Biochemist: The target is the bacterial toxin YoeB: MKVVFTEQAWADYVYWSETDRRMIKRINRLIEESKRDPFAGIGKPEPLRGDLSGYWSRRIDEEHRLVYRARGDELIVVQARYHY

The starting minibinder is: MPVDWDEVEELVKEYAKKYGLPNYLIMFGESGESVAVNVYTDDEDKVDKFEDELDKALKERYGAKLEVLRAPADDE

Predicted complex (target, then binder):
Amino acid sequence: MKVVFTEQAWADYVYWSETDRRMIKRINRLIEESKRDPFAGIGKPEPLRGDLSGYWSRRIDEEHRLVYRARGDELIVVQARYHY
Amino acid sequence: MPVDWDEVEELVKEYAKKYGLPNYLIMFGESGESVAVNVYTDDEDKVDKFEDELDKALKERYGAKLEVLRAPADDE
């Protein structure tokens, strides 16, 4: 399964790489878990509603969420900073 | 020209095997112009060689930007 970042997710990831390397470690772990099973595992994965219907969320910490969608052979990450 | 993601995966696999780097995560930018590879190792010398060779290959084929990141082992 390929991991694909939107421009927003890439900016979020770069932000963390420049400011808090522990967040990068956590985010990478959440991504690896999502590749194995997009719908279960660490970070309390839950489906989103409304305009984000079809996307899932995993908890990075209390303030930040990893937002993604599994589609075909792709895991599309759309956000890795803030709450949606 | 957008990056061929299947070809990039094969190149990463080939060079990771060459330098003995069995654990990595590839991340593609959706625009097709960026690739990041997180290599899970403490061996800086291997990572530097891997990065240098992979970067040349990607620039030659696509003009793409490569970012190689070193991440700690999974048990940390």

Structural biologist: Every structure and outcome here comes from computational prediction, and none from a binding measurement.

Biochemist: What happens in the first round, when binder Ser34 goes to Tyr?

Structural biologist: The substitution is predicted to be harmless, with no real gain. Serine, on the binder's second strand, already lies against target Trp10, and the much larger tyrosine finds no additional partner. Elsewhere, binder Asn38 loses its hydrogen bond to target Asn28. The starting design remains the parent, the best design so far and the basis for the next variant.

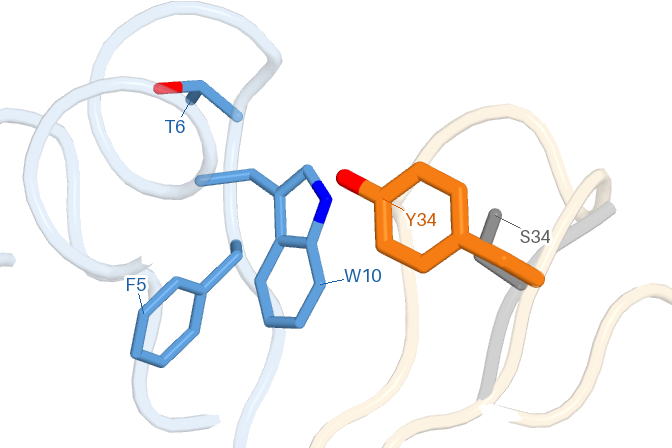
Binder Ser34 to Tyr, with the old side chain in gray, the new one in orange, and target Phe5, Thr6 and Trp10 in blue. The close-ups each come from a single predicted structure, whose polar contacts are dashed; some don't hold up in repeat predictions, and the text doesn't count them.

Biochemist: What about Leu69 to Phe, on the binder's third strand?

Structural biologist: That is expected to enhance affinity. Leucine rests against target Tyr13, and phenylalanine keeps that contact while also reaching target Ser17, a turn further along the same helix. The broad aromatic ring probably covers this surface better. Phe69 is carried forward in the new parent.

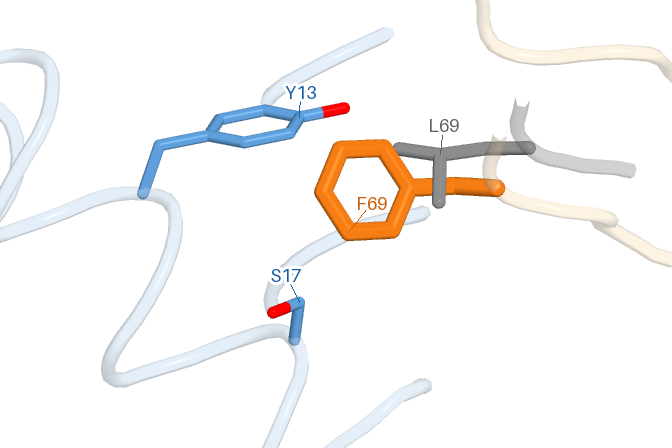
Binder Leu69 to Phe, shown with target Tyr13 and Ser17.

Biochemist: And binder Leu25 to Asn together with Asn38 to Tyr?

Structural biologist: The pair is predicted to be very harmful. Leu25, on the binder's first strand, makes a hydrophobic contact with target Ile31, whereas the polar asparagine only grazes target Asn28 and Glu32. On the second strand, Tyr38 trades hydrogen bonds to target Tyr13 and Asn28 for packing against Tyr13 and Ile24. Binder Pro72 also meets target Arg21. The new contacts apparently cannot replace the old ones, though either substitution could be responsible.

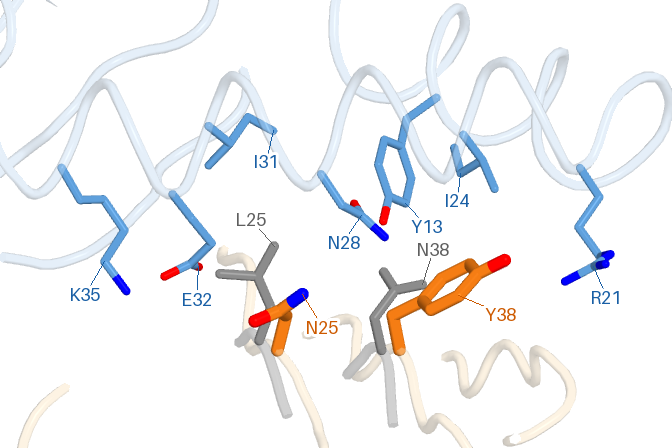
Binder Asn38 to Tyr and Leu25 to Asn, among target Tyr13, Ile24, Asn28, Ile31 and Glu32.

Biochemist: How does the binder fare with Met27 to Ile and Glu30 to Leu?

Structural biologist: Predicted affinity is about unchanged, so neither is kept. On the first strand, Ile27 retains methionine's contacts with target Phe5 and Tyr13 and adds Trp10. In the following loop, Leu30 keeps the backbone hydrogen bond to target Phe5 and the contact with Thr6, and adds Val4. Binder Tyr40 gains a hydrogen bond to target Glu32, while binder Phe69 leaves target Tyr13 and Ser17 for Trp10. The gains and losses may cancel.

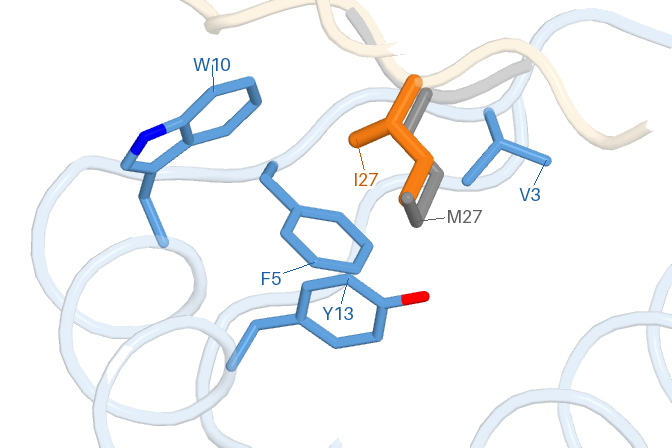
Binder Met27 to Ile, with target Val3, Phe5, Trp10 and Tyr13.

Biochemist: What does binder Leu25 to His do by itself?

Structural biologist: It is predicted to destabilize the complex. Histidine lies against target Glu32 and gives up Ile31. Other contacts appear, from binder Met27, Phe69 and Pro72 to target Val3, Val14 and Arg21 respectively, but they do not rescue it. I infer that leucine's nonpolar fit against Ile31 matters, and that a flat, polar ring imitates it poorly.

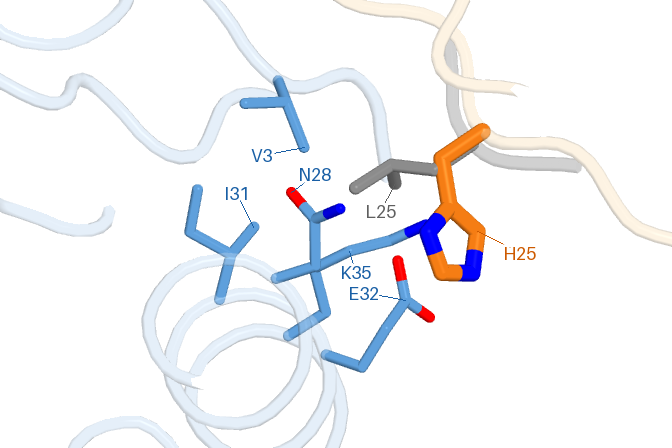
Binder Leu25 to His, shown with target Val3, Asn28, Ile31, Glu32 and Lys35.

Biochemist: And Phe28 to Glu, also on the binder's first strand?

Structural biologist: This one is expected to reduce affinity. The backbone hydrogen bonds to target Val3 and Phe5 survive, and glutamate still lies along target Lys2, now with a salt bridge. However, binder Asp6 loses its own salt bridge to that lysine, binder Glu9 stops packing against it, and binder Trp5 leaves target Val4. The added acid may simply compete for a lysine that already has partners.

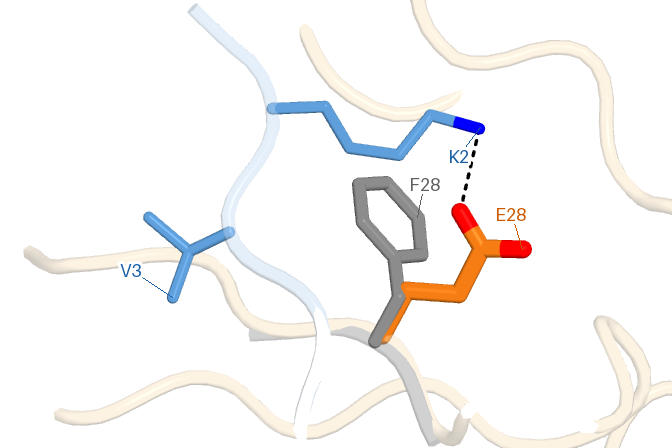
Binder Phe28 to Glu, with target Lys2 and Val3.

Biochemist: Suppose the binder takes Leu25 to Gly with Asn38 to Phe?

Structural biologist: The complex is predicted to be strongly destabilized. Glycine has no side chain to offer target Ile31 and makes no lasting contact. Phenylalanine touches target Asn28 but cannot form asparagine's hydrogen bonds to it or to Tyr13. Binder Met27 picks up target Val3, apparently too little to compensate. The damage cannot be divided between the two substitutions.

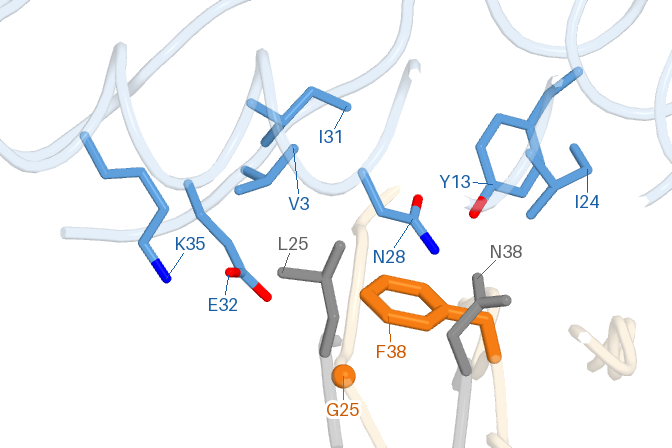
Binder Asn38 to Phe and Leu25 to Gly, among target Val3, Tyr13, Asn28 and Ile31.

Biochemist: What about binder Glu9 to Phe with Phe69 to Val?

Structural biologist: Together they are expected to reduce affinity sharply. On the binder's first helix, Phe9 still touches target Lys2 but lacks the charge for glutamate's salt bridge, and binder Phe28 loses contact with that lysine. The smaller Val69 keeps target Ser17 but no longer reaches Tyr13, which binder Asn38 now leans against. Both the lost charge pair and the lost aromatic contact are plausible causes.

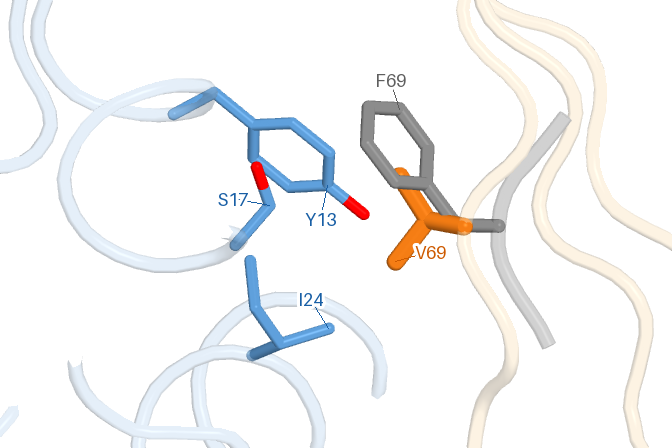
Binder Phe69 to Val, shown with target Tyr13, Ser17 and Ile24.

Biochemist: And binder Leu25 to Tyr with Glu76 to Gln?

Structural biologist: That combination is predicted to be harmful. Tyrosine lies against target Asn28 and hydrogen bonds to it, but the contact with target Ile31 is gone. Position 76, at the binder's tail, has no persistent partner with either side chain. Position 25 is therefore the likelier cause, although this round does not isolate it.

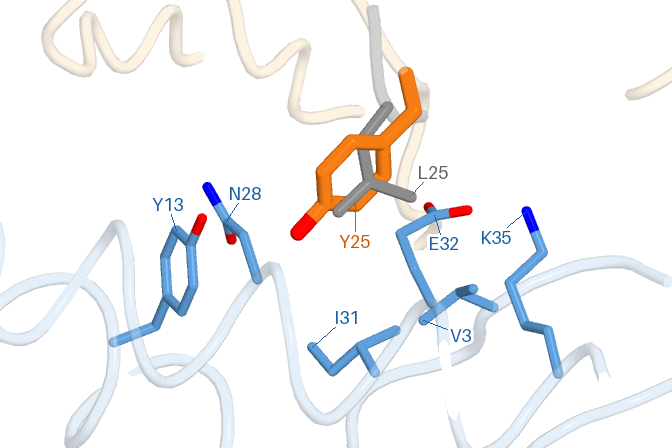
Binder Leu25 to Tyr, with target Tyr13, Asn28, Ile31 and Glu32.

Biochemist: How about binder Leu25 to Val with Ala71 to Leu?

Structural biologist: Expected affinity falls a long way. Valine is hydrophobic but shorter than leucine, and it misses target Ile31, only brushing Glu32. On the third strand, Leu71 skims target Ile24 and Asn28, where alanine had no regular contact. Binder Met27 gains target Val3, and binder Asp75 forms a salt bridge with target Lys25. Reach may matter as well as hydrophobicity at position 25, but Leu71 could share the blame.

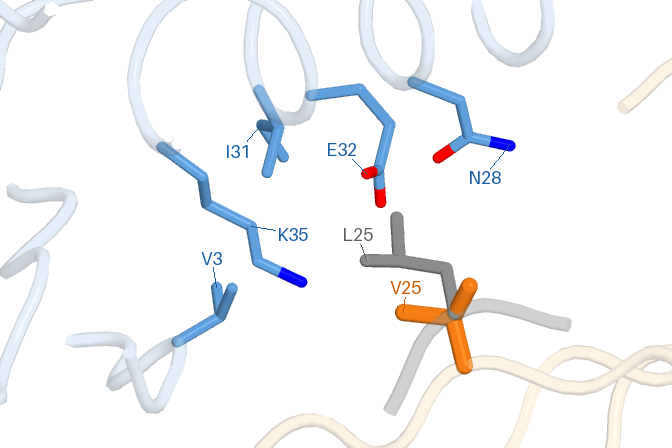
Binder Leu25 to Val, among target Val3, Asn28, Ile31, Glu32 and Lys35.

Biochemist: What does Val35 to Glu do, on the binder's second strand?

Structural biologist: It is predicted to be very harmful. Valine has only a glancing contact with target Trp10, and the variant cannot be placed reliably on the target, so contacts do not explain the result. Valine suits strands well, and a charge here might disturb the binder's own fold, but that is conjecture.

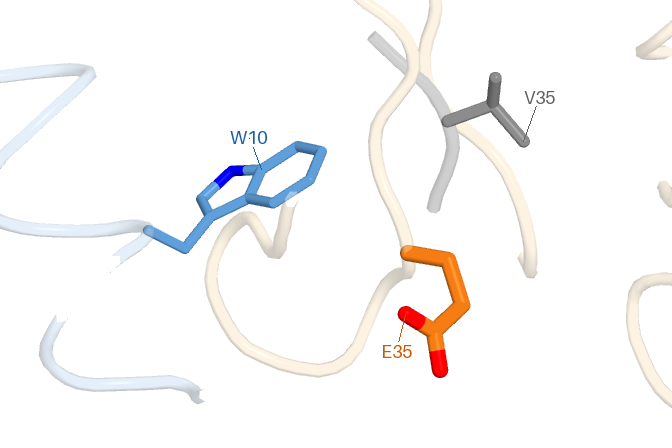
Binder Val35 to Glu, with the variant overlaid on the parent's pose and target Trp10 drawn.

Biochemist: And binder Gly29 to Ala with Glu67 to Leu?

Structural biologist: This pair is predicted to stabilize the complex. Gly29, on the first strand, hardly reaches target Phe5 and Trp10, and Glu67, on the third, has no consistent partner. Both replacements settle against Trp10, probably giving its large ring a better nonpolar cover. Binder Leu25 adds target Glu32 and binder Met27 adds target Val3 and Asn28, while binder Asn38 loses its hydrogen bond to target Tyr13. Neither substitution can be credited alone, and both join Phe69 in the parent.

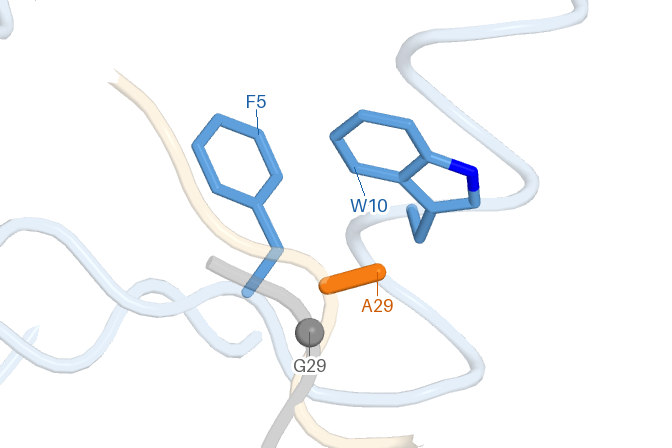
Binder Gly29 to Ala, shown with target Phe5 and Trp10.

Biochemist: What happens with binder Glu9 to Asp?

Structural biologist: It is predicted to be harmless, and the parent stays as it is. The shorter acid keeps the salt bridge to target Lys2 but no longer lies along it, and binder Met27 loses target Asn28. This suggests that the charge pairing counts for more here than the extra packing.

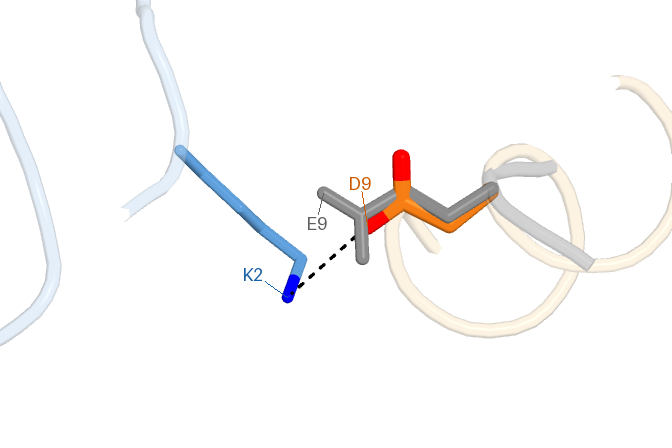
Binder Glu9 to Asp, with target Lys2.

Biochemist: And binder Glu30 to Leu, this time alone?

Structural biologist: In this parent it is expected to reduce affinity. Leucine keeps the backbone hydrogen bond to target Phe5 and the contact with Thr6, and gains Val4. It gives up packing against Phe5 and a hydrogen bond to the backbone of target Glu7, which a nonpolar side chain cannot make. Binder Met27 and Phe69 also lose target Asn28 and Arg21, respectively. The earlier neutral round included Ile27 and had a different parent, so the cost seems to depend on context.

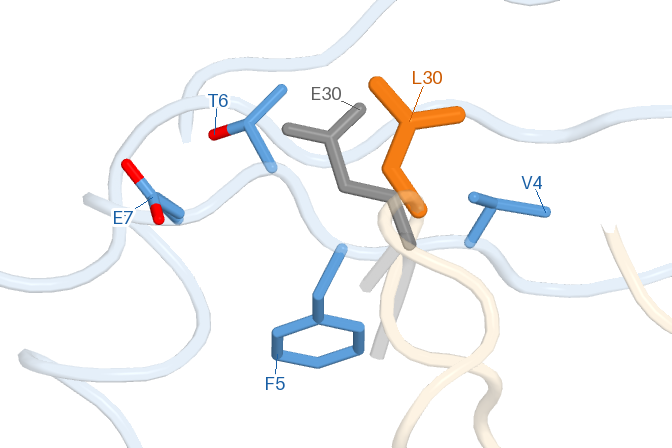
Binder Glu30 to Leu, among target Val4, Phe5, Thr6 and Glu7.

Biochemist: What about Pro72 to His, in the loop after the binder's third strand?

Structural biologist: That is predicted to destabilize the complex greatly. Proline has no sustained target contact, and histidine only just reaches target Lys25. The losses lie elsewhere: binder Met27 leaves target Asn28, and binder Glu30 and Tyr40 lose their hydrogen bonds to the target's Glu7 backbone and Glu32, respectively. Proline's rigidity may help hold the binder in shape, though the local contacts cannot show that.

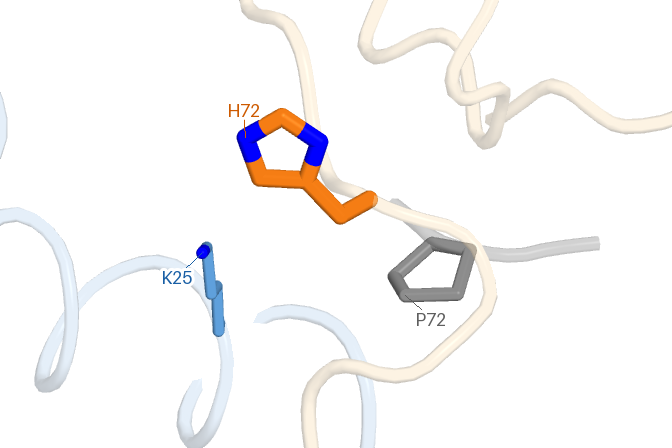
Binder Pro72 to His, shown with target Lys25.

Biochemist: And Trp5 to Arg, on the binder's first helix?

Structural biologist: The substitution is predicted to be helpful, and it is kept. Arginine preserves tryptophan's contacts with target Lys2 and Val4 and adds a salt bridge to target Glu74. Its long aliphatic stem seems to supply the packing while its charged tip reaches the acid.

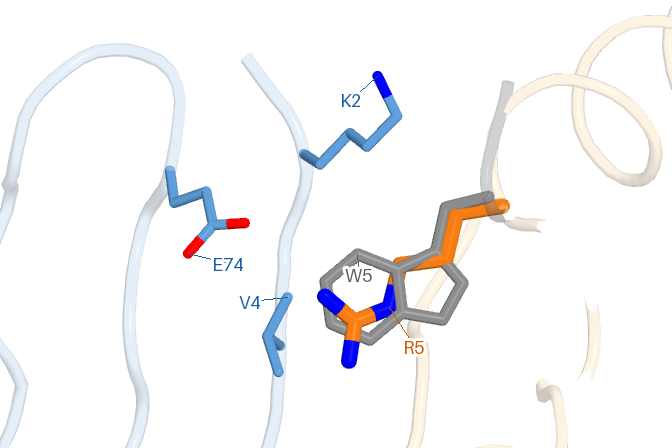
Binder Trp5 to Arg, with target Lys2, Val4 and Glu74.

Biochemist: Which design comes out best overall?

Structural biologist: The one combining Trp5 to Arg, Gly29 to Ala, Glu67 to Leu and Leu69 to Phe. It is predicted to be far better than the start, with a confidently modelled interface. Its sequence is: MPVDRDEVEELVKEYAKKYGLPNYLIMFAESGESVAVNVYTDDEDKVDKFEDELDKALKERYGAKLLVFRAPADDE

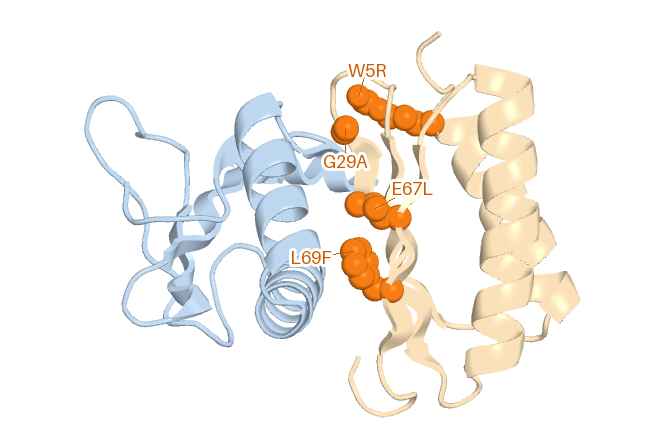
The whole final complex, with the target in pale blue, the binder in pale orange, and side chains that differ from the start as orange spheres.

Biochemist: So what does this target want from a binder?

Structural biologist: The predictions favor a binder strand that pairs with the target's, through backbone hydrogen bonds from binder positions 28 and 30 to target Val3 and Phe5. Around it they favor nonpolar side chains: binder Leu25 reaching target Ile31, binder Met27 over target Phe5 and Tyr13, and an aromatic ring at binder position 69 along target Tyr13, Ser17, Arg21 and Ile24. Target Trp10 is covered by binder Ala29, Ser34 and Ala36. Binder Leu67 comes with Ala29, although its own Trp10 contact is not evident in the final model.

Among polar contacts, they favor acids at binder positions 6 and 9 for target Lys2, arginine at position 5 for target Glu74, and hydrogen bonds from binder Glu30 and Tyr40 to the target's Glu7 backbone and Glu32.

On the binder, they argue against replacing Leu25, adding an acid at position 28, or putting aromatics at 38, though those appear only alongside changes at 25. They also disfavor glutamate in place of Val35 and histidine in place of Pro72, so a residue that scarcely meets the target is not necessarily free to change.